# Mutations in a minibinder against an ABM domain-containing protein

Target, an ABM domain-containing protein from Pseudomonadota: MKHLIVSYAIKPDLVEENARLIRAVFDELNAQSPKGLRYAALRDDNGRFVHIVEQADGAPGLEEHASFRAFQKSFGDRCSARPEVRELAIIGAYAMMQDAAEYPAAG

Starting minibinder: MRKHVPANKSYSDENHSLSVVFGVVWATLDGKDYQINFEDFEKSPVFEIKIDGYVFYKEKDGVSYEEL

This is the structural model for those sequences.
Amino acid sequence: MKHLIVSYAIKPDLVEENARLIRAVFDELNAQSPKGLRYAALRDDNGRFVHIVEQADGAPGLEEHASFRAFQKSFGDRCSARPEVRELAIIGAYAMMQDAAEYPAAG
Amino acid sequence: MRKHVPANKSYSDENHSLSVVFGVVWATLDGKDYQINFEDFEKSPVFEIKIDGYVFYKEKDGVSYEEL
Repeated sequence: MKHLIVSYAIKPDLVEENARLIRAVFDELNAQSPKGLRYAALRDDNGRFVHIVEQADGAPGLEEHASFRAFQKSFGDRCSARPEVRELAIIGAYAMMQDAAEYPAAG
Repeated sequence: MRKHVPANKSYSDENHSLSVVFGVVWATLDGKDYQINFEDFEKSPVFEIKIDGYVFYKEKDGVSYEEL
């Protein structure tokens, strides 16, 4: 299992297009429910995005999906600076990266 | 001499710096910056790109390159 974090900034006038392309990836993944892949994407108010990707050894990656290839097209041109990437080891994780509707009610 | 840069890692020496992120290669080679995206070339996959006396090869797990 590989754990990857990617962080990058997007040119201000392209931030919403970058987000739209990412949402299309999640639409496809949620419809297809592929095995061996866990993925979250987050953004701040200043055009910075963070992707967290977990991929089982030998499992198909994000690039097997047409929506991710569409996101990759011109990705470099949307970036305002060189991205940062790191492979990480997990220390722990607890109940994160969920829609508010999926949280336990009345927390 | 051919060098390999794995996905999610970078390579750096005195004159070369490369990393691969989301299928795009960011490189500084001999003081000049390059951005190489194998997915932006033509409507079919491209596995080899020649530029400025370098050749880059798309690998299963990263990129390799060499001077021509």

The site spanned strands, helices and loops of the target. Binder F22 reached from a loop into a largely aromatic pocket of target V6, Y8, H51, F68, F71 and F75. Nearby, binder V21 lay against target V6, P83 and V85, and binder W26 against target G76, C79, R82 and P83. Binder S17 and S19 hydrogen bonded to target R82.

All structures and effects on binding were computed, not measured.

## N8L/K9S

N8L/K9S was predicted to benefit binding and became the running best. On binder strand 2, leucine kept the asparagine's packing against target L4, while position 9 went from grazing target E87 to grazing V85. A nonpolar partner may suit L4 better, although neither mutation was tested alone.

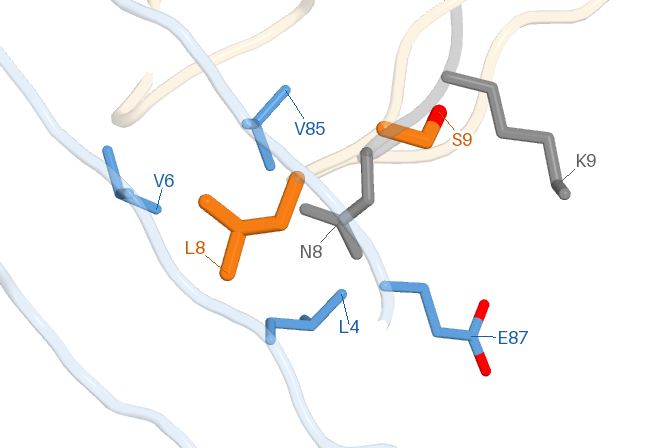
N8L/K9S near target L4, V6, V85 and E87, with old side chains gray, new ones orange and target residues blue. Here and below, any dashes link polar atoms that lie close in one sampled model; the text follows the consensus of the predictions, so the two can differ.

## L8S/V21A

The prediction marked L8S/V21A as probably a worse binder. Serine still met target L4, but alanine on strand 3 kept only target P83 and lost V85. Binder T28 replaced S19 in hydrogen bonding to target R82. Both mutations removed nonpolar surface, a plausible cause of the decline.

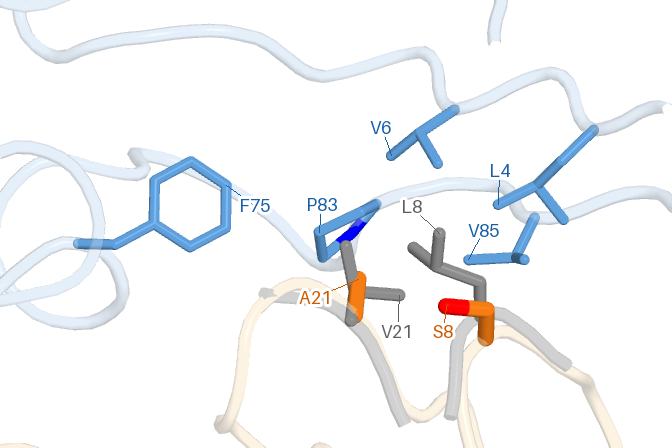
L8S/V21A with target L4, V6, F75, P83 and V85.

## S17P/S19Q

Carrying S17P/S19Q, the binder was impaired in modelled binding relative to the running best. Both strand 3 positions lost their hydrogen bonds to target R82. Glutamine instead packed against R82 and bonded to the target P83 backbone, while R82 gained a hydrogen bond with binder T28 and a salt bridge with binder D33. These apparently did not compensate, and proline may also have strained the strand.

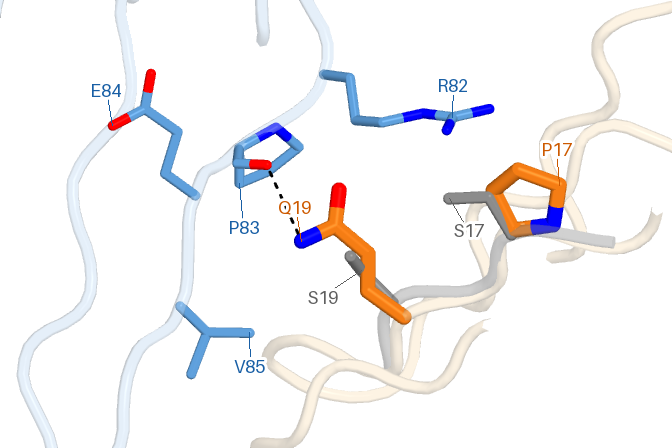
S17P/S19Q with target R82, P83, E84 and V85.

## A7S/L18V

The predicted consequence of A7S/L18V was strengthened binding, and both mutations were carried forward. Binder position 7 made no lasting target contact before or after, and position 18 only skimmed target R82 with either side chain. Binder W26 gained a backbone hydrogen bond to R82, so the benefit may have been indirect.

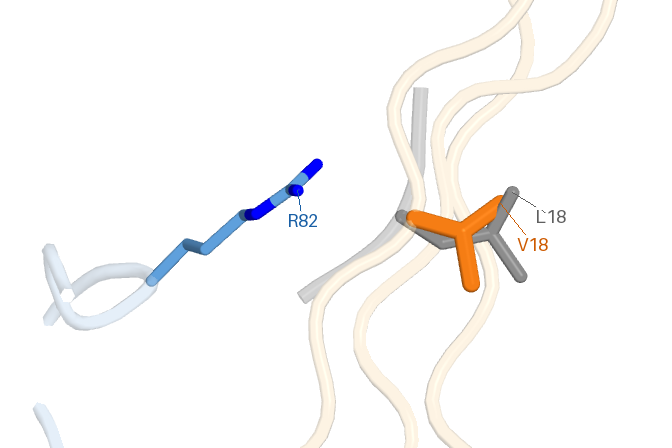
L18V beside target R82.

## F22L/A27S

For computed binding, F22L/A27S was strongly detrimental. Leucine stayed in the pocket and made a backbone hydrogen bond to target Q72, but no longer reached target H51. Binder position 27 remained at the fringe of target R82. Loss of the flat ring among aromatic neighbours seemed the likelier cause.

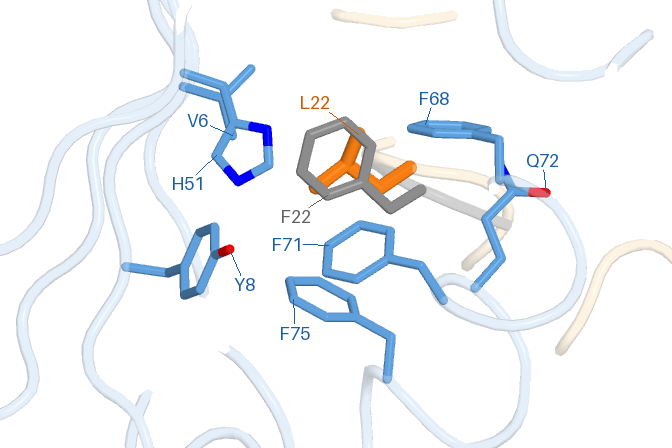
F22L among target V6, Y8, H51, F68, F71, Q72 and F75.

## W26N/Q35L

W26N/Q35L was predicted to give a worse binder. The strand 4 tryptophan had covered target F75, G76, C79, R82 and P83, whereas asparagine reached only R82 and the P83 backbone, hydrogen bonding to both. Leucine largely withdrew from target G76, and binder S17 and S19 lost their bonds to R82. New contacts elsewhere, with target V6, E63 and Q72, apparently could not offset these losses.

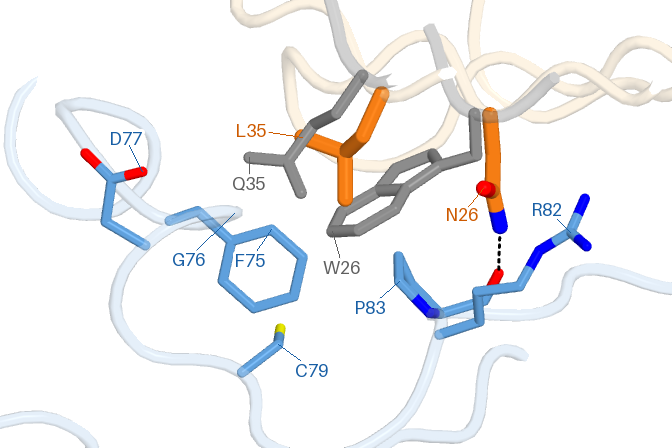
W26N/Q35L with target F75, G76, C79, R82 and P83.

## S19N/W26Y

With S19N/W26Y, expected binding fell below that of the running best. Tyrosine retained target R82 and P83 but lost F75, G76 and C79, suggesting that a smaller aromatic could not span this patch. Binder positions 17, 19 and 26 all stopped hydrogen bonding to R82, and binder Q35 left G76. Binder N37 and F38 did gain contacts along the target's helices.

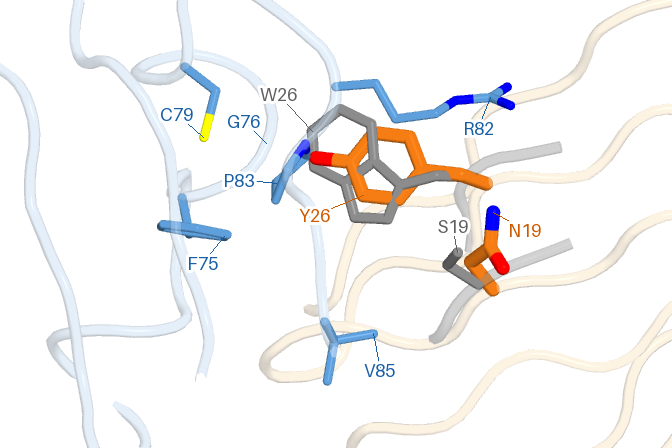
S19N/W26Y with target F75, G76, C79, R82 and P83.

## S7D/L8Y

S7D/L8Y resulted in weakened predicted binding. Aspartate, like serine, had no stable target partner, and tyrosine rested on target L4 as leucine had. The contacts did not explain the result, though an acid near target E63 could be unfavorable.

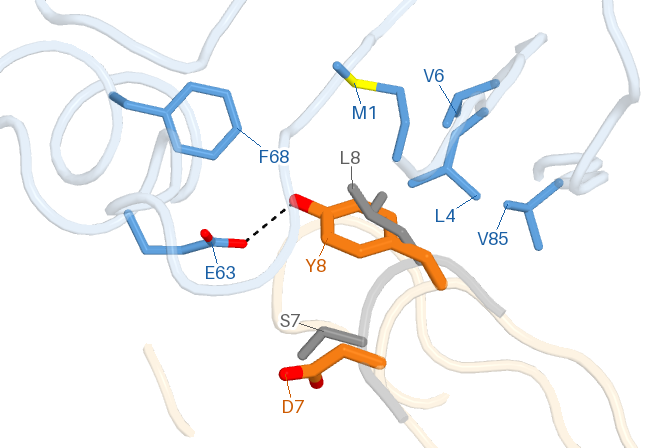
S7D/L8Y with target M1, L4, V6, E63, F68 and V85.

## L8I/Q35M

L8I/Q35M was detrimental to modelled binding. Isoleucine maintained the contact with target L4 and methionine that with target G76, but binder F22 lost its packing against target Y8. These modest changes may have altered how the ring sat in its pocket.

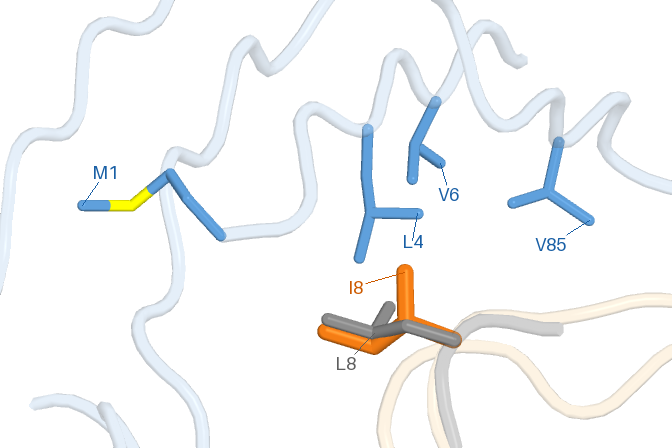
L8I with target M1, L4, V6 and V85.

## S19I/V21A

The computation rated S19I/V21A as probably a worse binder. Isoleucine lay against target R82 without the serine's hydrogen bond, and alanine traded packing on target P83 and V85 for glancing contacts. Binder S17 and W26 also lost hydrogen bonds to R82, although binder D33 formed a salt bridge with it and binder E39 met target Q72. Both variants containing V21A had now fared worse, consistent with a need for valine's bulk.

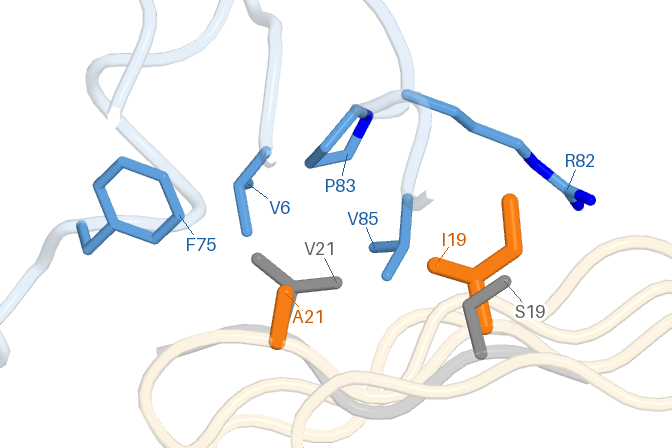
S19I/V21A with target V6, F75, R82, P83 and V85.

## S17T/F22Y

Carrying S17T/F22Y, the binder was predicted to be severely impaired relative to the running best. Tyrosine hydrogen bonded to target H51 and made a backbone bond to target Q72, but lost target Y8. Threonine only brushed target R82, and binder S19 lost its bond there too. Burying a hydroxyl in the mostly nonpolar pocket may have cost more than the new bonds returned.

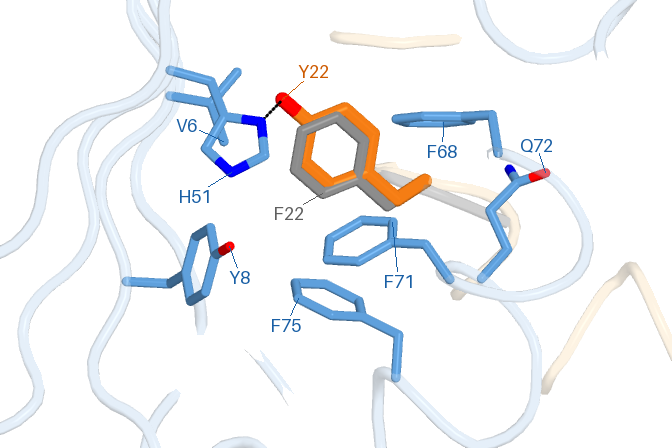
F22Y among target V6, Y8, H51, F68, F71, Q72 and F75.

## S17R/V24I

The computed consequence of S17R/V24I was weakened binding. Arginine replaced the serine's hydrogen bonding to target R82 with a nearby positive charge, making repulsion a likely contributor. Binder position 24 stayed in marginal contact with target F75 and G76.

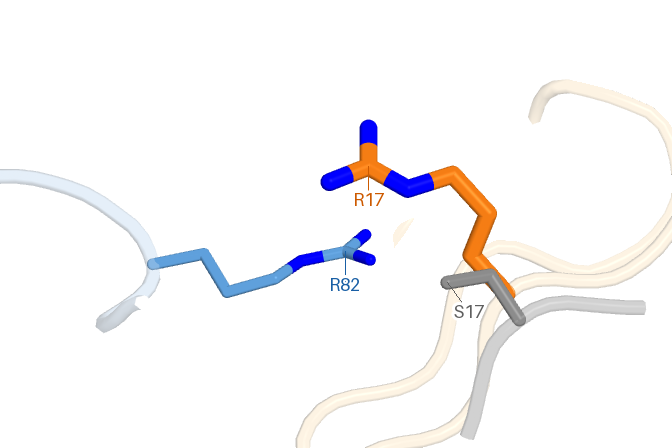
S17R beside target R82.

## S7I/Y57I

For predicted binding, S7I/Y57I was beneficial, and this variant became the running best. In the binder loop where serine had found no steady partner, I7 packed against target E63, presumably along the glutamate's nonpolar stem. Binder G23 also gained a backbone hydrogen bond to target Q72. Binder position 57 had no persistent target contact either way, so I7 was the likelier contributor, though it was not isolated.

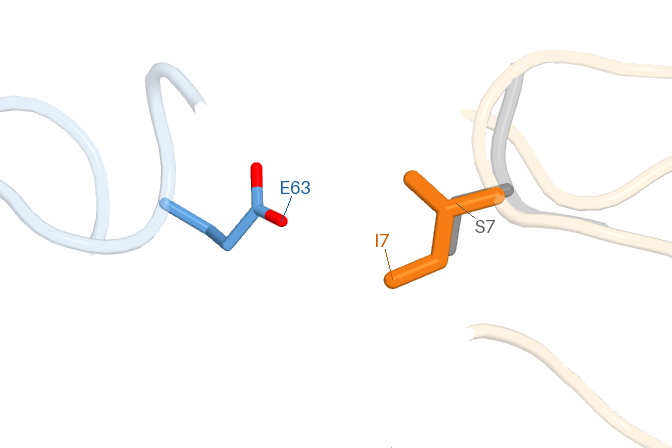
S7I beside target E63.

## S19D/F22Y

S19D/F22Y was modelled as a far worse binder. Aspartate turned the hydrogen bond with target R82 into a salt bridge. Tyrosine packed against target Q72 and again bonded to target H51 while losing target Y8. A large drop with different accompanying mutations pointed to F22Y as the probable cause.

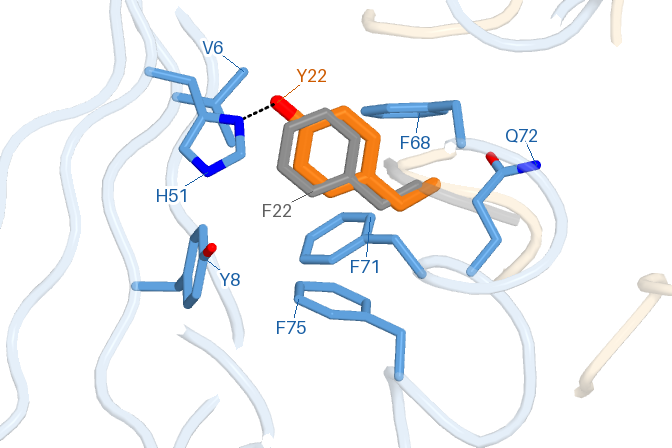
F22Y with target V6, Y8, H51, F68, F71, Q72 and F75.

## F22N/A27E

With F22N/A27E, expected binding was greatly impaired compared with the running best. Asparagine kept only target F71 and F75, probably being too small and polar for the pocket. Glutamate hardly engaged target R82 despite its opposite charge. Binder D33 came to rest on R82, while binder G23 and W26 lost their backbone hydrogen bonds to the target.

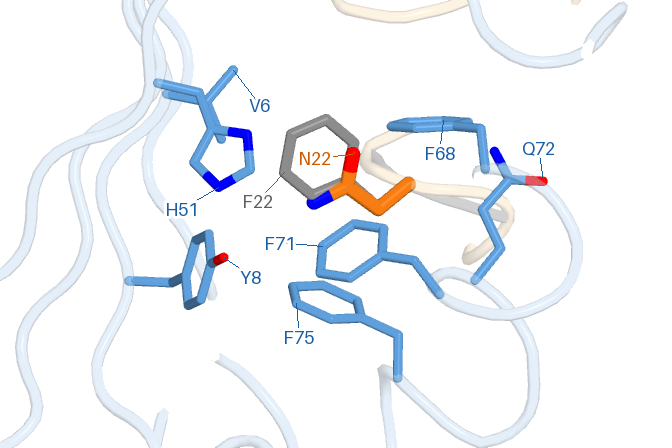
F22N among target V6, Y8, H51, F68, F71, Q72 and F75.

## S17A/F22N

S17A/F22N led to much weaker predicted binding. The variant could not be placed reliably on the target, so its contacts were unknown. It lacked both the hydroxyl that had bonded to target R82 and the ring that had filled the pocket, which may have left too little to anchor it.

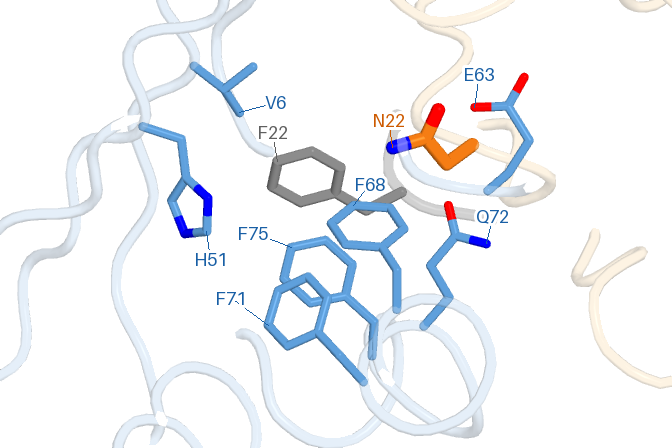
F22N, laid onto the earlier design's pose, with target V6, H51, F68, F71 and F75.

## The overall best and what the target wants

The overall best carried S7I/N8L/K9S/L18V/Y57I, with position 7 having passed from alanine through serine to isoleucine: MRKHVPILSSYSDENHSVSVVFGVVWATLDGKDYQINFEDFEKSPVFEIKIDGYVFIKEKDGVSYEEL

It was predicted to bind far better than the starting design, with a confidently modelled interface.

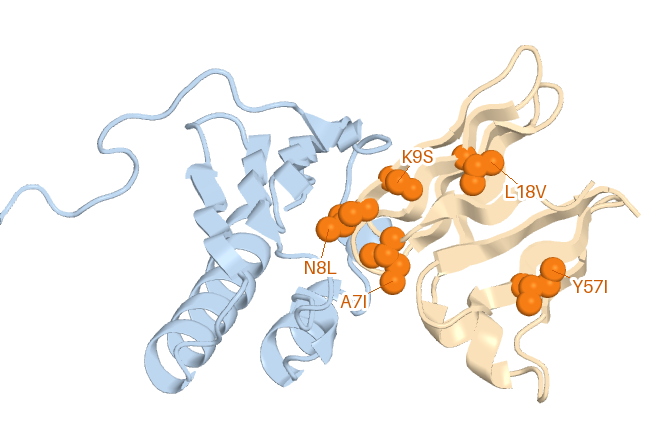
The final complex, with the target pale blue, the binder pale orange and side chains that differ from the start as orange spheres.

Above all, the predictions favored phenylalanine at binder position 22, filling the pocket of target V6, Y8, H51, F68, F71 and F75. Every variant with leucine, tyrosine or asparagine there fared far worse. Around it, they favored a broad tryptophan at 26 over target F75, G76, C79, R82 and P83, valine at 21 against target P83 and V85, and small hydrogen-bonding serines at 17 and 19 for target R82. Isoleucine at 7 against target E63, leucine at 8 against target L4 and glutamine at 35 against target G76 completed the preferred interface.

Because mutations came in pairs, these single-position preferences remained inferences. The predictions argued against shrinking binder positions 21, 22 or 26, putting polar groups into the aromatic pocket, replacing the serines at 17 and 19, or placing a positive charge beside target R82. New hydrogen bonds and salt bridges did not rescue predicted binding in any variant that gave up the central nonpolar packing.